A valine on one helix of the anti-sigma factor antagonist draws the CDR3 loop of a nanobody around it. Nearby, the target offers more hydrophobic side chains, bordered by serines and charged residues.

Target sequence: MSLTVHTEQRGDVVVVSVAGELDMATAPQLQDQITDLLDKGRNRLVFDLAEVSFCDSTGLSVFVRAKNSCDEAGGVVRLAAPQRGVLRILEVSGLVEVLHTYPTVEQAVAGDPTPASS

Starting nanobody: EVQLVESGGGLVQPGGSLTLSCAASGFTYRIILMAWYRQAPGKKRELVAGILDDGGRFYMDSVKGRFTISRDNAKNSVYLQMNSLRAEDTAVYYCAAVTSYPGYDYYWGQGTLVTVSS

Computed backbone of the complex, before any changes:
């Protein structure tokens, strides 16, 4: 198995730590974990990408689907600590403009300042 | 020869609608993403919307709810339905494609002008 996924509650978010290569062969494993989190009502997710060495378009689709599902449920998706190659595909795809991406997990957990009203 | 050909631009009143089309031809590698970008005079080119090869769609907040991206794999084409147009949507709209090889190269069309004016 070339992908490992661990989850940890951190305040009001779940940090989903991913390690390995995220592609067609491994993306279903991550998708299943996200589906389980959503089924349990956890819709505020931080993906820790520090140990993700590769991510293709199939991997990107997992994050896009998670974003869409979490936004619909009133939650949020943030990305943290992508390696250079993963950051490049996020930039090339334009997803860095729609998936909030942070240099560190700590910054992603903290997030942007909350608006005064919702 | 690789080509992206946009069409459907024009002059429209605020609140109006347009559909942009982009046809891709000559690609020898899989197109993993197609997207629409726009550039207003004196502004940097910005993402509008994108669609991944599995159908995952994403939008910038400024157009979400008003614009819809879609893809016709049989025609190797991408479309942008633009509704509730505003003056700030005035720009040259560019179709872009990203291929999986040799390194997530970006390909651009020549652009189609959309003018939203009374």
């Amino acid at each position: 198995m070339s992908l490992t996924v661990h989850t940890e509650q951190r305040g009001d978010v779940v940090v989903v730590s991913v390690a390995g290569e995220l592609d067609m062969a491994t993306a279903p494993q991550l998708q299943d974990q996200i589906t389980d989190l959503l089924d349990k009502g956890r819709n505020r997710l931080v993906f820790d990408l520090a140990e993700v060495s590769f991510c293709d378009s199939t991997g990107l689709s997992v994050f896009v689907r998670a974003k869409n599902s979490c936004d619909e449920a009133g939650g949020v998706v943030r990305l943290a600590a992508p390696q250079r190659g993963v950051l490049r595909i996020l930039e090339v795809s334009g997803l860095v403009e729609v998936l909030h991406t942070y240099p560190t997990v700590e910054q992603a957990v903290a997030g942007d300042p909350t608006p005064a009203s919702s | 020869e690789v080509q992206l050909v946009e069409s459907g631009g024009g002059l429209v009143q605020p609140g109006g609608s347009l559909t942009l089309s982009c046809a891709a031809s000559g690609f020898t590698y899989r197109i993993i993403l197609m997207a629409w970008y726009r550039q207003a005079p004196g502004k940097k080119r910005e993402l509008v919307a994108g669609i991944l090869d599995d159908g995952g769609r994403f939008y910038m907040d400024s157009v979400k709810g008003r614009f819809t991206i879609s893809r016709d794999n049989a025609k190797n084409s991408v479309y942008l339905q633009m509704n509730s147009l505003r003056a700030e949507d005035t720009a040259v709209y560019y179709c872009a494609a990203v291929t999986s090889y040799p390194g997530y190269d970006y390909y651009w069309g020549q652009g189609t002008l959309v003018t939203v004016s009374s």

The structures and binding outcomes here are all predictions, with no experimental measurement behind them. Numbering runs sequentially along each chain and follows no antibody scheme. Each swap is made in the parent, meaning the best binder so far.

## Design 1: p.Tyr101Ser

Q: Which is predicted to bind more tightly, the p.Tyr101Ser variant or the starting nanobody?

A: The variant, which becomes the parent. Neither tyrosine nor serine at this CDR3 position keeps a steady contact with the target, so the contacts leave the gain unexplained.

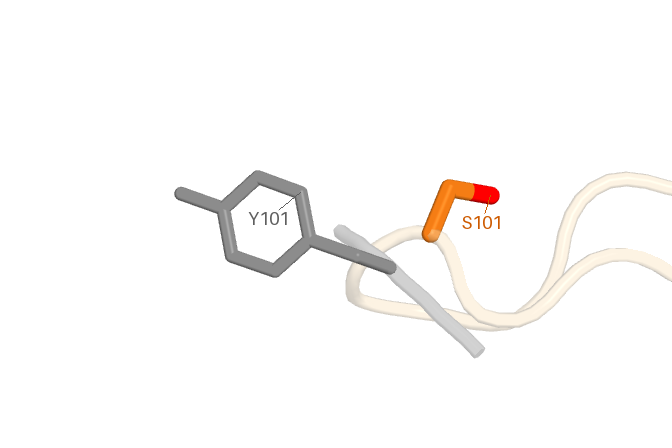
The p.Tyr101Ser swap, old side chain gray and new orange, with no target residue (blue in other close-ups) near enough to draw. Only one of the repeated predictions is pictured each time, with dashes for its possible hydrogen bonds; the text counts only contacts that most of the models share.

## Design 2: p.Leu52His

Q: Does p.Leu52His damage the modelled interface?

A: Yes, binding likely suffers badly. Leu52 in CDR2 nestles against the target's Leu60, Ser61 and Val64. With histidine, the binder has no reliable placement, perhaps because a polar ring suits this largely greasy patch poorly.

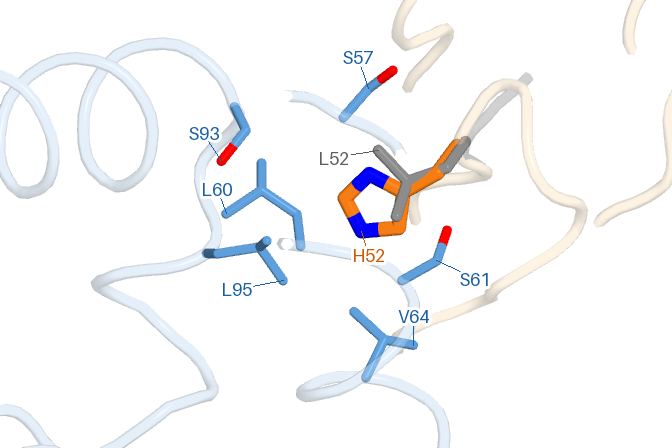
The p.Leu52His variant laid onto the parent's pose, beside target Leu60, Ser61 and Val64.

## Design 3: p.Tyr59Gly

Q: Say we engineer in p.Tyr59Gly. Gain, loss, or no real change?

A: A predicted loss. Either residue at this CDR2 position only grazes target Val98. However, binder Met60 leaves target Glu97, and binder Lys64 loses its salt bridge to target Asp71, along with its proximity to the like-charged target Lys67. Flexible glycine may loosen the stretch that positions them.

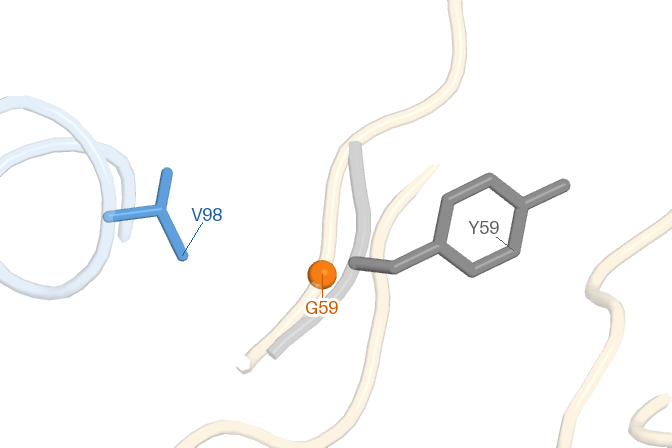
The p.Tyr59Gly swap beside target Val98.

## Design 4: p.Gly56Tyr

Q: If we swap in p.Gly56Tyr, does the binder hold on any differently?

A: Yes, its predicted hold is far weaker. Gly56 in CDR2 just brushes target Val64, and with tyrosine no dependable bound arrangement emerges. The ring is probably too large for the space.

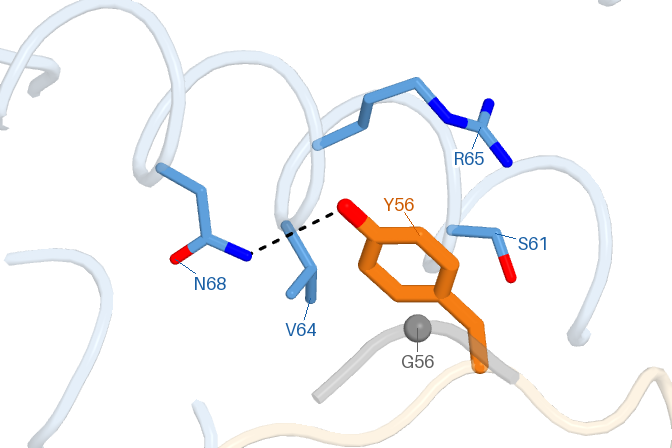
The p.Gly56Tyr swap near target Ser61, Val64, Arg65 and Asn68.

## Design 5: p.Tyr104Gln

Q: Is p.Tyr104Gln tolerated without loss of affinity?

A: No, computed affinity falls. Tyr104 in CDR3 lies against target Ile89 and Val92, whereas glutamine keeps only Ile89. An amide presumably covers these hydrophobic residues less well than a ring, and a new contact between binder Leu47 and target Gly94 does not compensate.

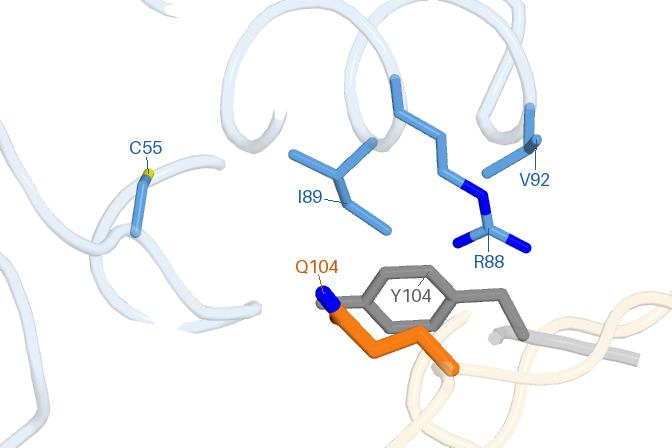
The p.Tyr104Gln swap near target Arg88, Ile89 and Val92.

## Design 6: p.Phe58Arg

Q: Compare p.Phe58Arg with the parent: which is expected to bind more tightly?

A: The parent, by far. Phe58 in CDR2 rests on target Leu95 and Val98, while the arginine variant finds no convincing fit. Burying a charge among these hydrocarbon side chains is likely costly.

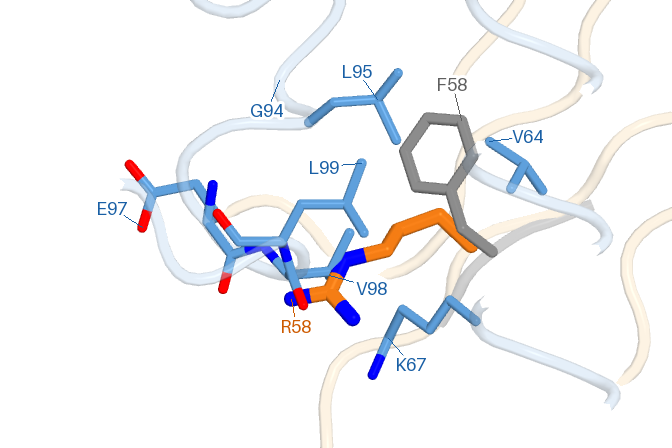
The p.Phe58Arg variant laid onto the parent's pose, near target Lys67, Leu95 and Val98.

## Design 7: p.Phe58Met

Q: Can you tell whether p.Phe58Met harms the interface?

A: It does, and predicted binding suffers greatly. Methionine keeps target Leu95 and Val98 and adds Val64, but the binder's framework residues Leu47 and Met60 both part from target Glu97. Hydrophobic character alone seems insufficient here.

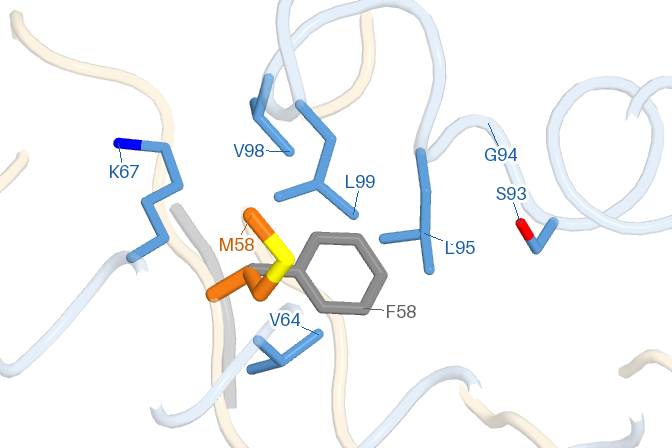
The p.Phe58Met swap among target Val64, Leu95 and Val98.

## Design 8: p.Leu52Trp

Q: Suppose we build in p.Leu52Trp. Does binding rise, fall or stay level?

A: It is predicted to fall steeply. Leucine's fit against target Leu60, Ser61 and Val64 gives way to an uncertain placement of the binder. Tryptophan is hydrophobic too, but probably too bulky.

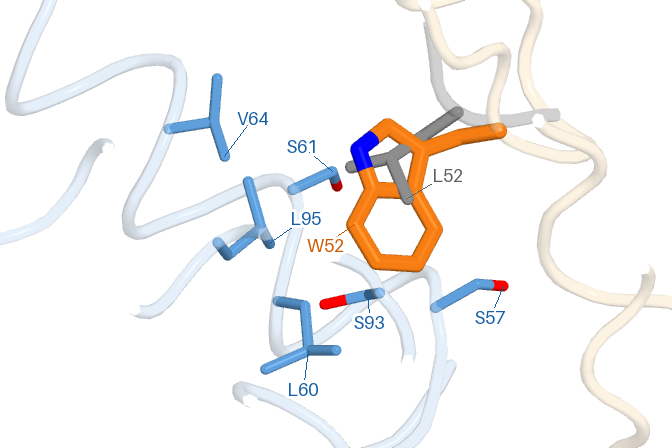
The p.Leu52Trp swap beside target Leu60, Ser61 and Val64.

## Design 9: p.Leu52Pro

Q: With p.Leu52Pro, does the binder's grip change?

A: Yes, the modelled grip weakens sharply, and no trustworthy complex emerges. Proline lacks leucine's reach toward target Leu60, Ser61 and Val64, and it may also distort the CDR2 backbone.

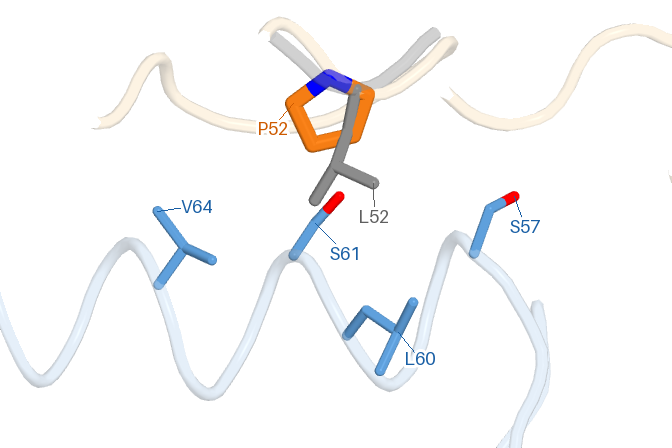
The p.Leu52Pro swap near target Ser57, Leu60, Ser61 and Val64.

## Design 10: p.Phe58Ile

Q: Can the binder accept p.Phe58Ile and keep its affinity?

A: No, predicted affinity drops a long way. Isoleucine retains target Leu95 and Val98 and adds Val64, Lys67 and Leu99, yet binder Leu47 and Met60 again lose target Glu97. More contacts need not mean a better fit: the flat ring may seat the neighboring framework in a way its replacements cannot.

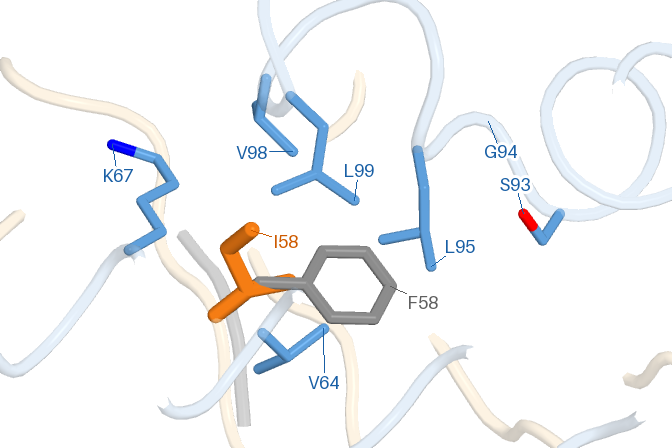
The p.Phe58Ile swap among target Val64, Lys67, Leu95, Val98 and Leu99.

## Design 11: p.Gly56Thr

Q: Between p.Gly56Thr and the parent, which is the tighter predicted binder?

A: The variant, and the swap is carried forward. Threonine settles against target Val64, which glycine hardly reaches. A small branched side chain plausibly fills a gap too tight for tyrosine. The gain comes even though binder Leu52 lets go of target Val64, and binder Tyr104 of target Val92.

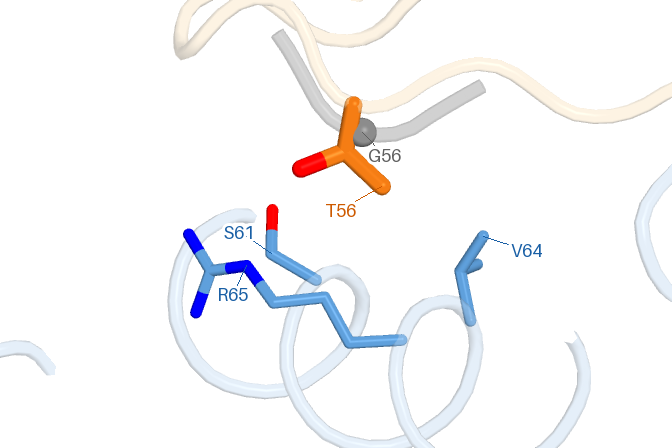
The p.Gly56Thr swap beside target Ser61, Val64 and Arg65.

## Design 12: p.Arg57Asn

Q: Would p.Arg57Asn damage the interface?

A: No, binding likely holds about level, and the parent stays. This CDR2 residue hydrogen-bonds to target Asn68 through its backbone, which asparagine does just as arginine does.

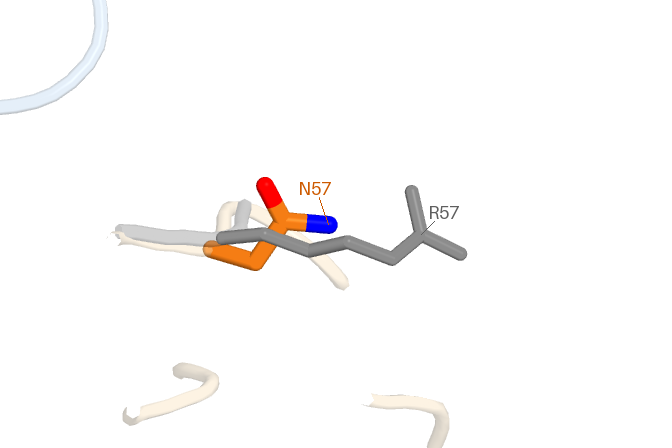
The p.Arg57Asn swap, with no target residue near enough to draw.

## Design 13: p.Tyr104Arg

Q: Say we introduce p.Tyr104Arg. Gain, loss, or neither?

A: A computed loss. Arginine meets target Ile89 as tyrosine does, but binder Gly103 loses its backbone hydrogen bond to target Arg88. Taken with the glutamine result, this suggests that the aromatic ring helps seat CDR3.

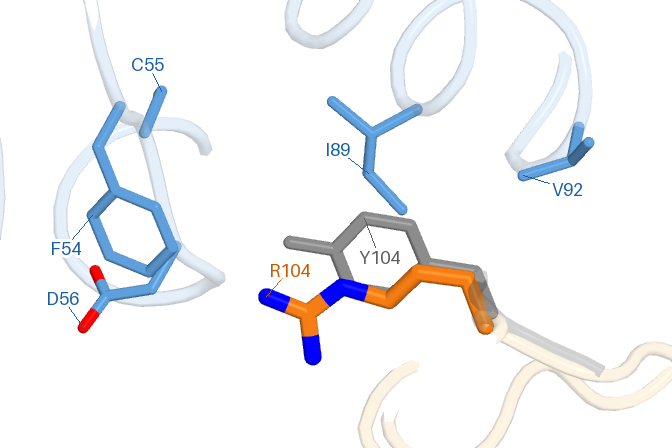
The p.Tyr104Arg swap near target Asp56, Ile89 and Val92.

## Design 14: p.Tyr106Trp

Q: If we swap in p.Tyr106Trp, is the hold on the target any different?

A: Yes, it is predicted to loosen. Both rings at this CDR3 position lean on target Val92, and binder Tyr104 even regains that valine. The contacts do not account for the decline.

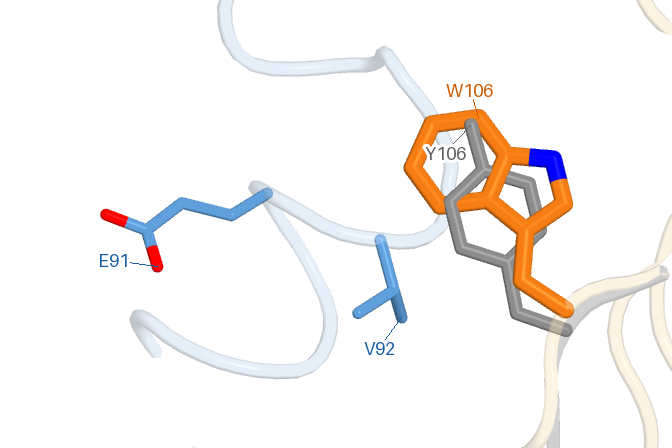
The p.Tyr106Trp swap beside target Glu91 and Val92.

## Design 15: p.Tyr106Lys

Q: Is p.Tyr106Lys tolerated without loss of affinity?

A: Yes, predicted affinity even improves, making this the parent. Lysine stays against target Val92 and hydrogen-bonds to its backbone, a bond that tyrosine makes in the starting nanobody but lacks in the outgoing parent. A slender, flexible chain may combine these jobs more easily than either ring.

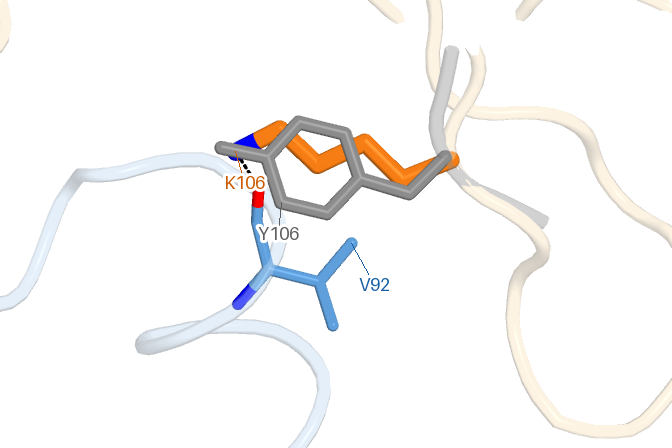
The p.Tyr106Lys swap beside target Val92.

## Design 16: p.Thr56Val

Q: Compare p.Thr56Val with the parent: which is modelled to bind more tightly?

A: Neither; they look equivalent, so threonine stays. Both touch target Val64. Valine trades the hydrogen bond to target Arg65 for a nonpolar contact with it, and binder Asp53 loses its hydrogen bond to target Ser57. Compact shape seems to matter more here than the hydroxyl.

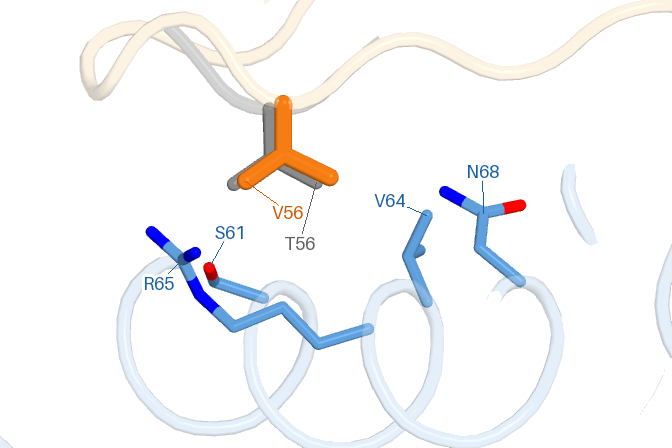
The p.Thr56Val swap near target Ser61, Val64, Arg65 and Asn68.

## What the target wants

The best design carries p.Tyr101Ser, p.Gly56Thr and p.Tyr106Lys, and is predicted to bind far better than the starting nanobody.

Final sequence: EVQLVESGGGLVQPGGSLTLSCAASGFTYRIILMAWYRQAPGKKRELVAGILDDGTRFYMDSVKGRFTISRDNAKNSVYLQMNSLRAEDTAVYYCAAVTSSPGYDKYWGQGTLVTVSS

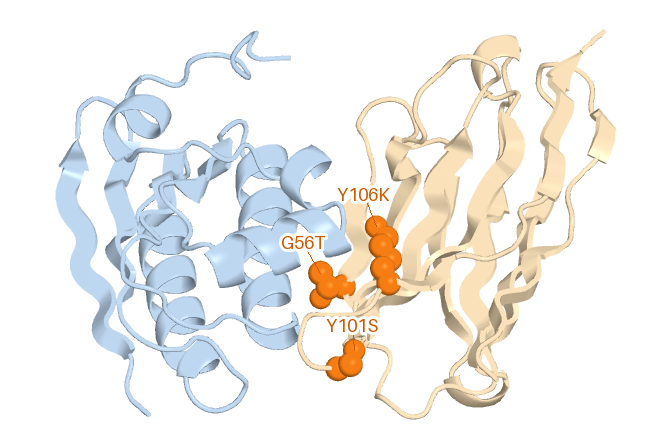
The final complex, target pale blue and binder pale orange, with side chains that differ from the start as orange spheres.

The predictions favor a closely fitted hydrophobic center in CDR2: Leu52 against target Leu60 and Ser61, Phe58 against target Val64, Leu95 and Val98, and a compact threonine or valine at 56 against target Val64. Alongside, binder Asp53 bonds to target Ser57, and binder Asp54 to target Ser61 and Arg65, though no swap tests either.

In CDR3 they favor tyrosine at 104 on target Ile89, lysine at 106 reaching the backbone of target Val92, and, for unclear reasons, serine over tyrosine at 101. Binder position 57, which engages through its backbone, accepts arginine or asparagine.

They argue most strongly against replacing the binder's Leu52 or Phe58, even with the other hydrophobic residues tried, and against a large ring at 56. They also disfavor glycine at 59, long polar chains at 104 and tryptophan at 106.